Our target was a DUF473 domain-containing protein from Methanocorpusculaceae. Its site offered a beta strand with backbone free for pairing, beside a largely hydrophobic surface built partly from a helix, with charged residues around the rim.

The target sequence was: MQLIGLAGISPEVIVELKKGRPRTVEFVSAQNVVSASAVKVGDPVFISSVPQDDLTAGDPGIIATVTASAVTMQRISSAVPGVYHEERERLSVRLQLKIACTSHIKRVLDRGCCKVLLVDVVECSCPRAK

The starting design was this minibinder of 87 residues: GSVEDFDFEKFREYLEKLFEQLFKIADEKGFGKSLRIEINNPDFESGEVELEVEFTRILEEDENGNIKSAETAEFATYKADSEGNLQ

The binder's first strand paired with the target's, joining binder Leu35, Ile37 and Ile39 to target Arg75, Met73 and Val71 through backbone hydrogen bonds. Its first helix lay across the neighbouring surface. Structures and binding changes alike were computed rather than measured, reflecting how a prediction model saw each variant's interface. In each round, a script made substitutions in the best design so far.

## Round 1: Phe6 and Phe19

Binder Phe6, which rested on target Ser37 and Ala38, became Glu, and binder Phe19, which lay against target Arg75, became Arg. The pair seemed to leave predicted affinity far lower, and the starting design stayed. Glu6 found no lasting partner, while Arg19 lay against target Met73 and Arg75. Lost hydrophobic cover and repulsion between the arginines were both plausible causes.

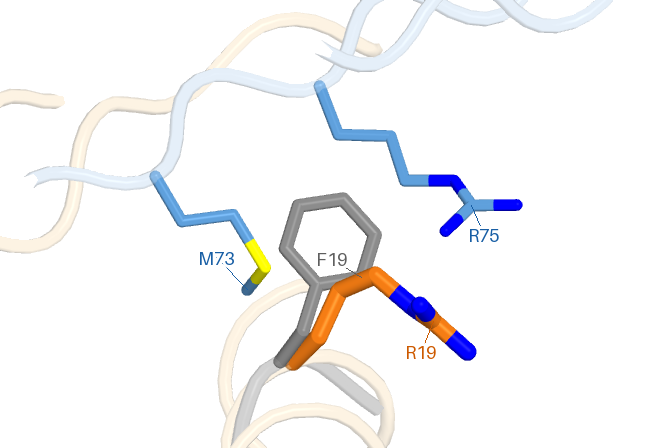
Phe19 to Arg, with the old side chain in gray, the new one in orange, and target Met73 and Arg75 in blue. These views use one predicted model apiece and draw its polar contacts as dashes; some don't hold up in repeat predictions, and the text doesn't count them.

## Round 2: Ser34 and Glu38

Next came Ser34 to Arg and Glu38 to Phe, on the binder's strand. Ser34 had touched target Ile76, while Glu38 had touched target Ala70, hydrogen bonded to Thr72 and formed a salt bridge with Arg94. Predicted binding afterwards was about the same, and neither was kept. Phe38 merely leaned on target Thr72, but Arg34 reached target Gln74 as well as Ile76, so a gain may have offset a loss.

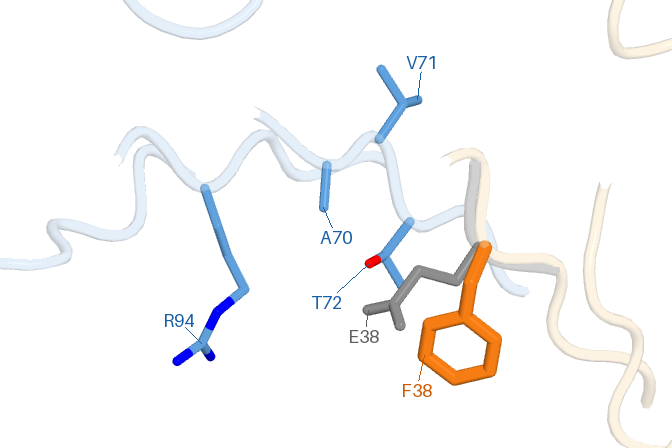
Glu38 to Phe, with target Ala70, Val71, Thr72 and Arg94.

## Round 3: Asn64

Asn64, in a binder loop that grazed target Val80 and Tyr84, became Glu. Modelled binding by this variant resembled that of the best design so far, which stayed in place. Glu64 made no stable contact, suggesting that this peripheral position contributed little with either side chain.

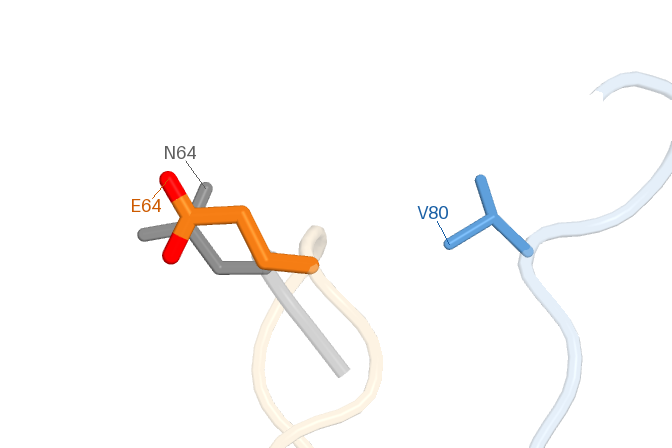
Asn64 to Glu, with target Val80.

## Round 4: Ser34 and Arg36

Binder Ser34, next to target Ile76, became Trp. Binder Arg36, lying on target Thr72 and Gln74 near the like charge of Arg94, became Ile. These substitutions appeared to leave computed affinity about where it was, and were not retained. Trp34 only brushed target Arg75 and Ser77, and Ile36 still touched Gln74. Binder Arg12 also lost its salt bridge to target Glu89. Neither added bulk nor relief from charge repulsion brought an evident net benefit.

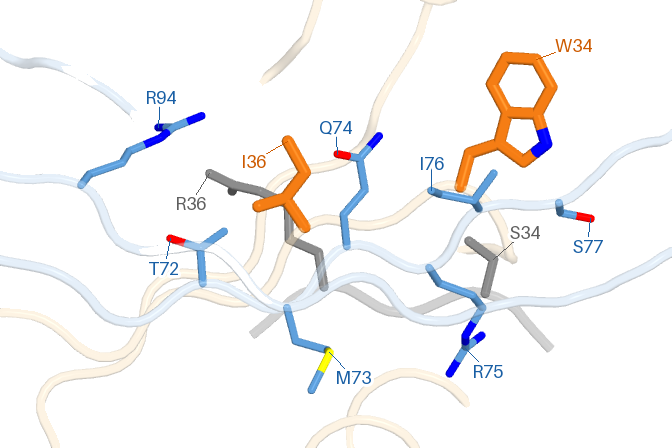
Ser34 to Trp and Arg36 to Ile, with target Thr72 through Ser77 and Arg94.

## Round 5: Glu38

Here Glu38 to Phe came alone, replacing the binder's partner for target Ala70, Thr72 and Arg94. Binding was predicted to be weaker, and the substitution was dropped. The ring rested on Thr72 but could supply neither the hydrogen bond nor the salt bridge, which probably explained the decline. By comparison, Arg34 seemed to have compensated in round 2.

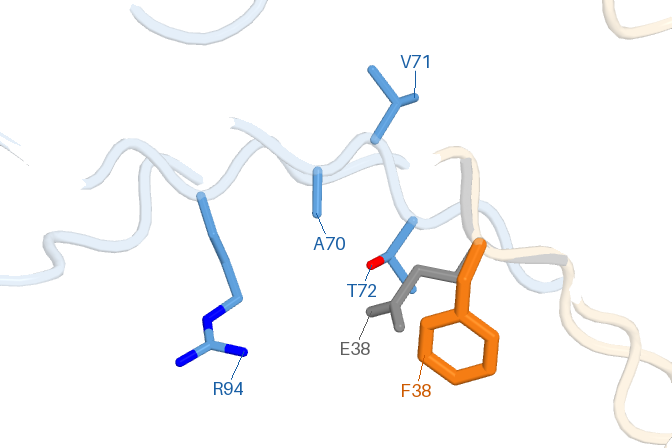
Glu38 to Phe, beside target Ala70, Val71, Thr72 and Arg94.

## Round 6: Arg12 and Ser34

Arg12 on the binder's helix, salt bridged to target Glu89, became Lys, and binder Ser34, touching target Ile76, became Val. The variant's expected binding was close to that of the starting design, which remained the best so far. Val34 still met Ile76, whereas Lys12 held on to nothing consistently. The salt bridge therefore looked dispensable, as ion pairs exposed to water often are.

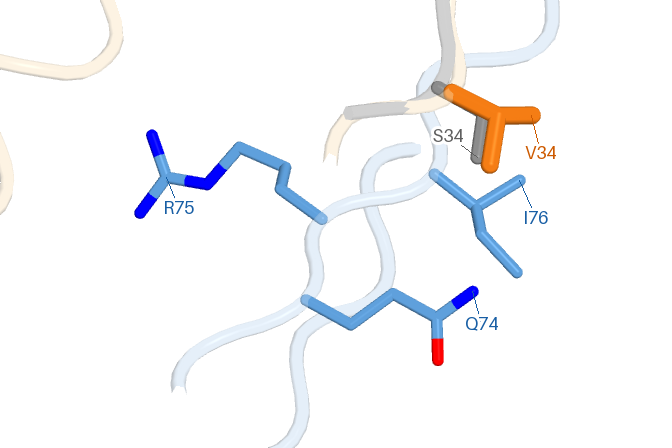
Ser34 to Val, with target Gln74, Arg75 and Ile76.

## Round 7: Ile39

Binder Ile39, whose backbone paired with target Val71, became Arg. This appeared to leave modelled affinity much lower, and it was discarded. The binder shifted, with Arg39 bonding to the backbone of target Ser69 instead. Binder Phe11 came away from target Val71, and binder Leu15 from target Met73. A long, charged side chain was probably hard to accommodate in this hydrophobic part of the interface.

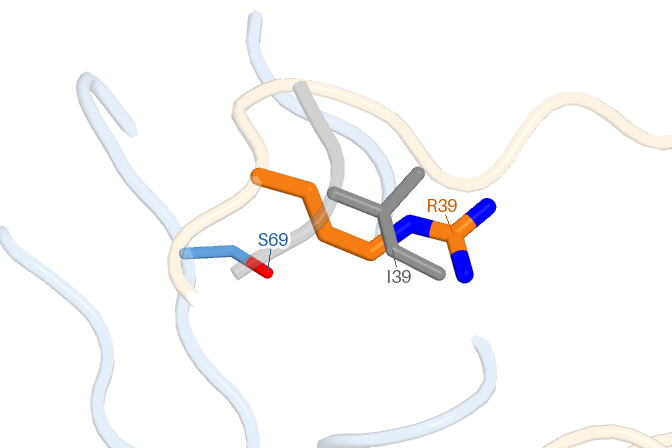
Ile39 to Arg near target Ser69, with the old binder laid onto the new pose.

## Round 8: Phe8 and Phe11

The binder's helix received Phe8 to Leu and Phe11 to Tyr. Phe8 had nestled among target Val33, Val34, Ser37 and Leu91, and Phe11 had touched target Ser37 and Val71. Computed binding was weaker afterwards, so both phenylalanines stayed. Leu8 touched only target Cys114, while Tyr11 gained a hydrogen bond to Ser37 but left Val71. Either loss of hydrophobic contact could have been responsible.

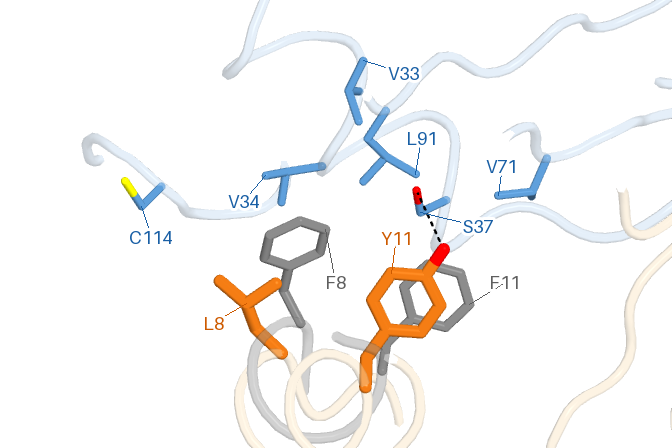
Phe8 to Leu and Phe11 to Tyr, with target Val33, Val34, Ser37, Val71, Leu91 and Cys114.

## Round 9: Phe8 and Phe19

Binder Phe8, in that same hydrophobic patch, became Arg, and binder Phe19, against target Arg75, became Tyr. Predicted binding trailed that of the best design so far, and the pair was set aside. Arg8 retained only target Val34 from the patch and made a backbone hydrogen bond with Cys114. Tyr19 touched target Met73 and Arg75 and bonded to the backbone of Gln74. The new hydrogen bonds apparently did not repay the lost packing.

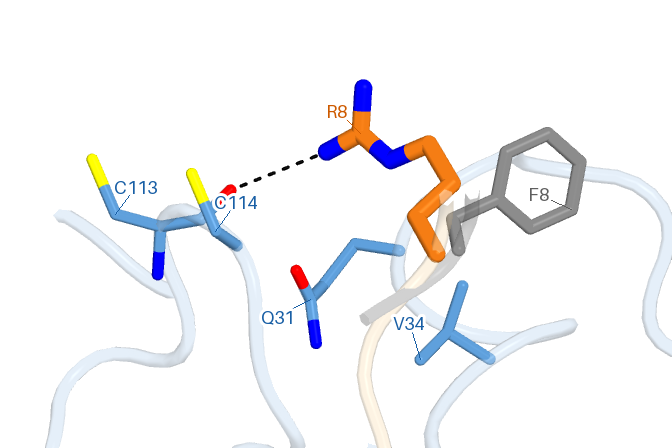
Phe8 to Arg near target Gln31, Val34, Cys113 and Cys114, with the old binder laid onto the new pose.

## Round 10: Glu38 and Asn64

Binder Glu38, the partner of target Ala70, Thr72 and Arg94, became Asn, and binder Asn64, skimming target Val80 and Tyr84, became Val. The pair seemed to leave predicted affinity roughly unchanged, and was not carried forward. Val64 scarcely reached Val80, while Asn38 hydrogen bonded to both Thr72 and Arg94. Hydrogen bonding may thus have mattered more than charge at position 38.

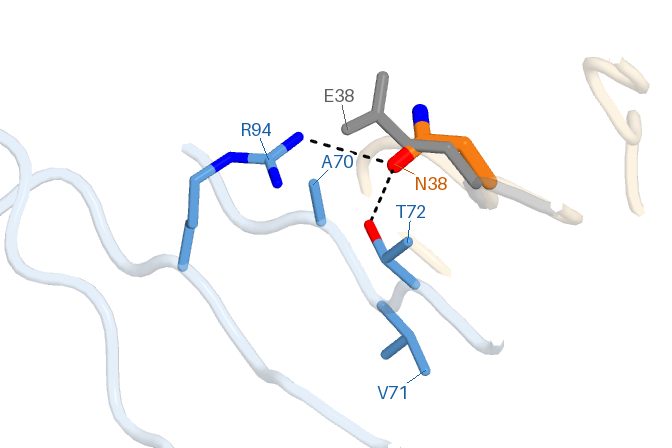
Glu38 to Asn, with target Ala70, Val71, Thr72 and Arg94.

## Round 11: Phe8

Now binder Phe8 alone became Thr, removing the ring that covered target Val33, Val34, Ser37 and Leu91. Modelled binding was weaker, and Phe8 was retained. Thr8 only grazed target Val34 and Cys114, and binder Phe11 again lost target Val71. Together with rounds 8 and 9, this suggested that the patch needed a large hydrophobic ring to span it.

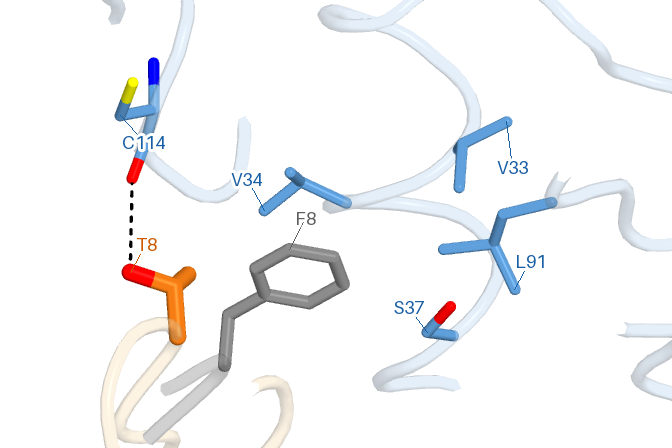
Phe8 to Thr, with target Val33, Val34, Ser37, Leu91 and Cys114.

## Round 12: Val3 and Phe19

Val3, in the binder's opening loop against target Ile4 and Leu118, became Pro, and binder Phe19, against target Arg75, became Met. This variant's predicted binding surpassed that of the starting design, making it the best design so far. Pro3 kept the same partners, while Met19 spread across target Met73, Gln74 and Arg75. Flexible, uncharged methionine may have fitted the strand better, and proline may have steadied the loop, but their effects could not be separated.

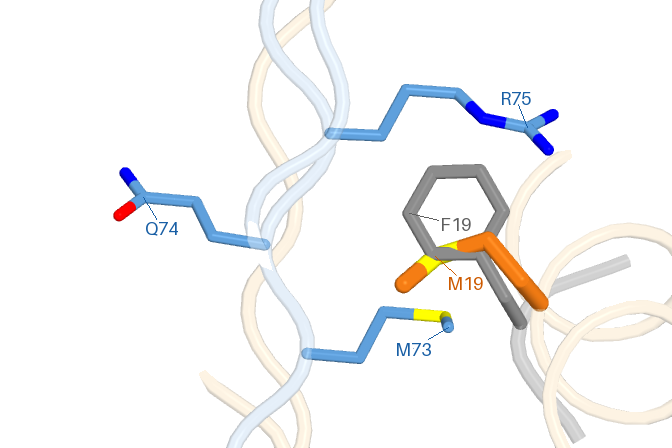
Phe19 to Met, with target Met73, Gln74 and Arg75.

## Round 13: Lys33

With Pro3 and Met19 in place, binder Lys33 became Ser. This loop residue had leaned on target Ser77 and shared a backbone hydrogen bond with it. The substitution appeared to leave expected affinity about where it was, and was not adopted. Ser33 lost the packing but kept the hydrogen bond, so the backbone was probably the useful part here.

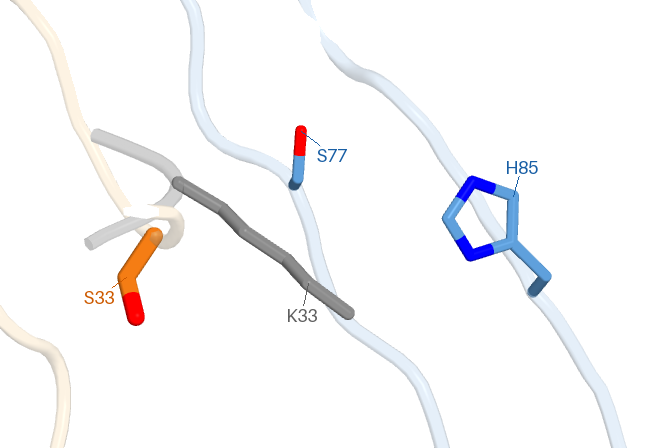
Lys33 to Ser, with target Ser77 and His85.

## Round 14: Glu16 and Leu35

Glu16 on the binder's helix, salt bridged to target Arg75 and near target Glu89, became Lys. Binder Leu35, paired with the backbone of Arg75, became Gln. Binding was computed to be weaker, and both were dropped. Lys16 only skimmed target Met73 and Glu89, while Gln35 preserved the backbone pairing. The lost salt bridge was a likely cost, though a polar side chain at position 35 could also have contributed.

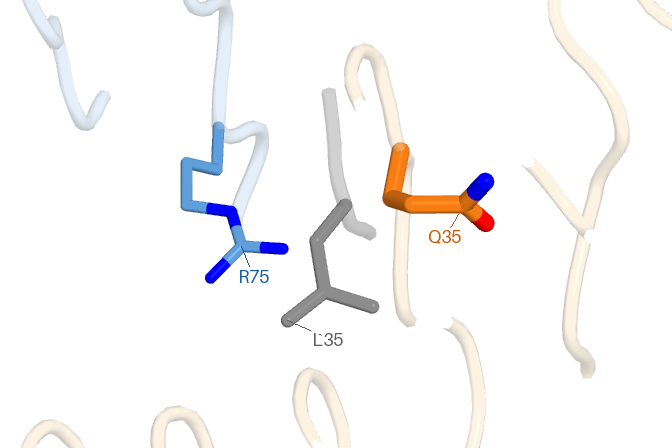
Leu35 to Gln, with target Arg75.

## Round 15: Glu38

Glu38 to Asp shortened the binder side chain that reached target Ala70, Thr72 and Arg94. Predicted binding resembled that of the best design so far, and Glu38 stayed. Asp38 kept only the hydrogen bond to Thr72. Since Glu, Asn and Asp all made that bond and Phe could not, it looked more valuable than the salt bridge.

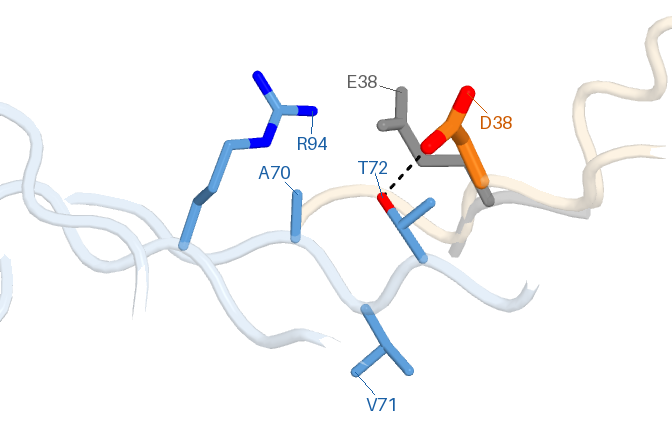
Glu38 to Asp, with target Ala70, Val71, Thr72 and Arg94.

## Round 16: Ile39

Binder Ile39, which met target Val71 through backbone hydrogen bonding, became Phe. This seemed to leave modelled affinity higher, and the variant became the best design so far. Phe39 preserved the pairing and also pressed against Val71, as did binder Phe44, although binder Phe11 lost its contact there. The larger hydrophobic side chain probably filled space that isoleucine had left open.

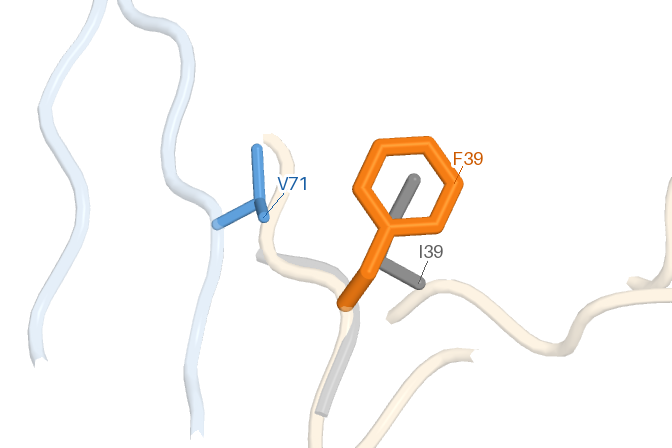
Ile39 to Phe, with target Val71.

## Round 17: Phe39

The binder's new Phe39, both bonded to and resting on target Val71, became His. Predicted binding afterwards was far weaker, so Phe39 remained. His39 kept the backbone bond without the packing. Binder Ile37 also stopped packing against target Met73, and binder Glu38 lost its bond to target Thr72. A smaller, polar ring apparently suited this spot poorly, much as arginine had.

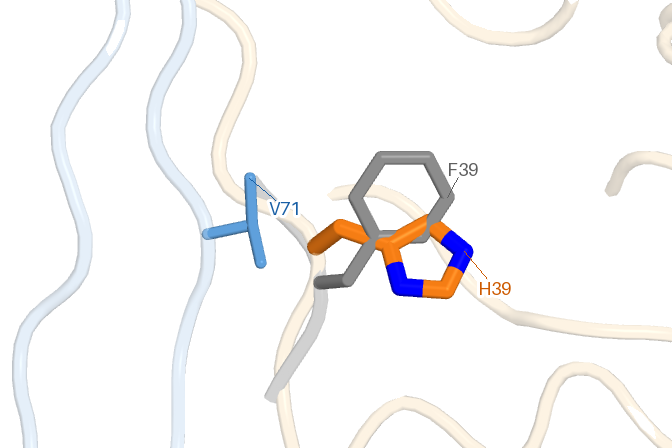
Phe39 to His, with target Val71.

## Round 18: Leu35

Binder Leu35, the backbone partner of target Arg75, became Trp. Computed binding fell far behind that of the best design so far, and Leu35 stayed. Trp35 kept the pairing and added contact with Arg75, but the salt bridge between that arginine and binder Glu16 disappeared. The bulky ring may have crowded out the ion pair, although this alone might not account for so large a drop.

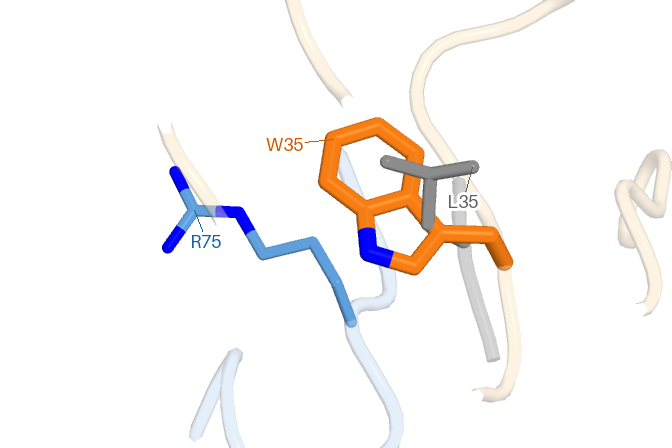
Leu35 to Trp, with target Arg75.

## Round 19: Glu16 and Ile67

Binder Glu16, bridged to target Arg75 near Glu89, became Trp, and Ile67, in a binder loop just reaching target Ser77, became Leu. The pair appeared to leave predicted affinity lower, and was not kept. Trp16 lay on target Met73 and Glu89, and Leu67 brushed target Gln74. The salt bridge was gone, and binder Leu15 and Ile37 no longer packed against Met73. Those losses offered a likely explanation, though neither substitution was tested alone.

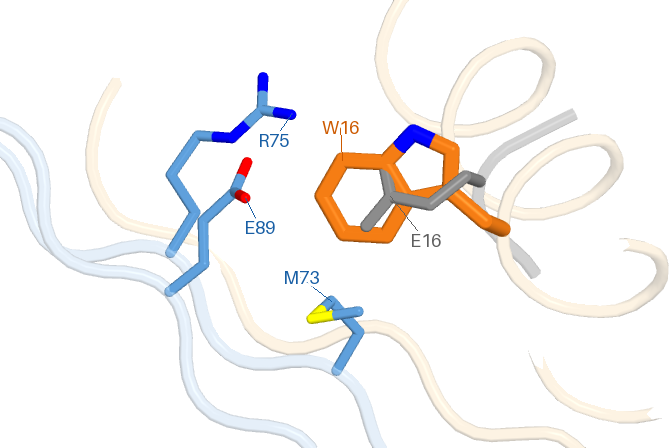
Glu16 to Trp, with target Met73, Arg75 and Glu89.

## What this target wanted from a binder

The best design overall came from round 16 and carried Val3 to Pro, Phe19 to Met and Ile39 to Phe. Its predicted binding was far better than at the start, and its interface was modelled with confidence.

Its sequence was: GSPEDFDFEKFREYLEKLMEQLFKIADEKGFGKSLRIEFNNPDFESGEVELEVEFTRILEEDENGNIKSAETAEFATYKADSEGNLQ

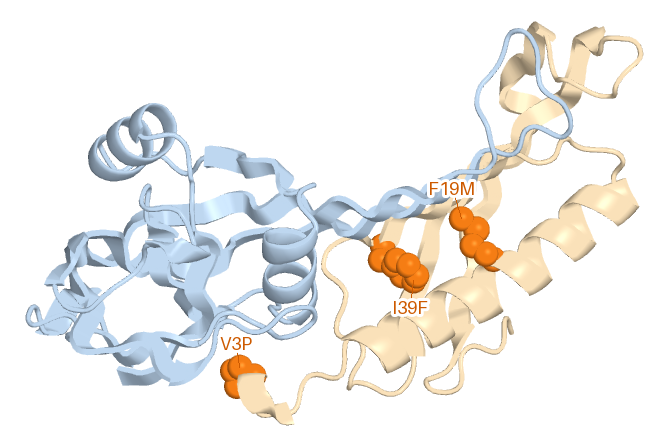
The final complex, with the target in pale blue, the binder in pale orange, and side chains that differ from the start as orange spheres.

The predictions favored a binder strand paired along target Val71, Met73 and Arg75, with hydrophobic side chains alongside it. The clearest preferences were for Phe at binder position 39, against target Val71, and Phe at position 8, over target Val33, Val34, Ser37 and Leu91. Binder Met19 and Pro3 were favored as a pair. Support for keeping binder Phe6 and Phe11 came only from combined substitutions.

Among polar contacts, the predictions favored a hydrogen bonding side chain at binder position 38 for target Thr72. They also appeared to favor binder Glu16 bridged to target Arg75, with Leu at position 35. Binder positions 12, 33, 34, 36 and 64 tolerated what was tried. What the predictions argued against was polarity or charge at 39, loss of the ring at 8, a nonpolar ring at 38, and added bulk at 35.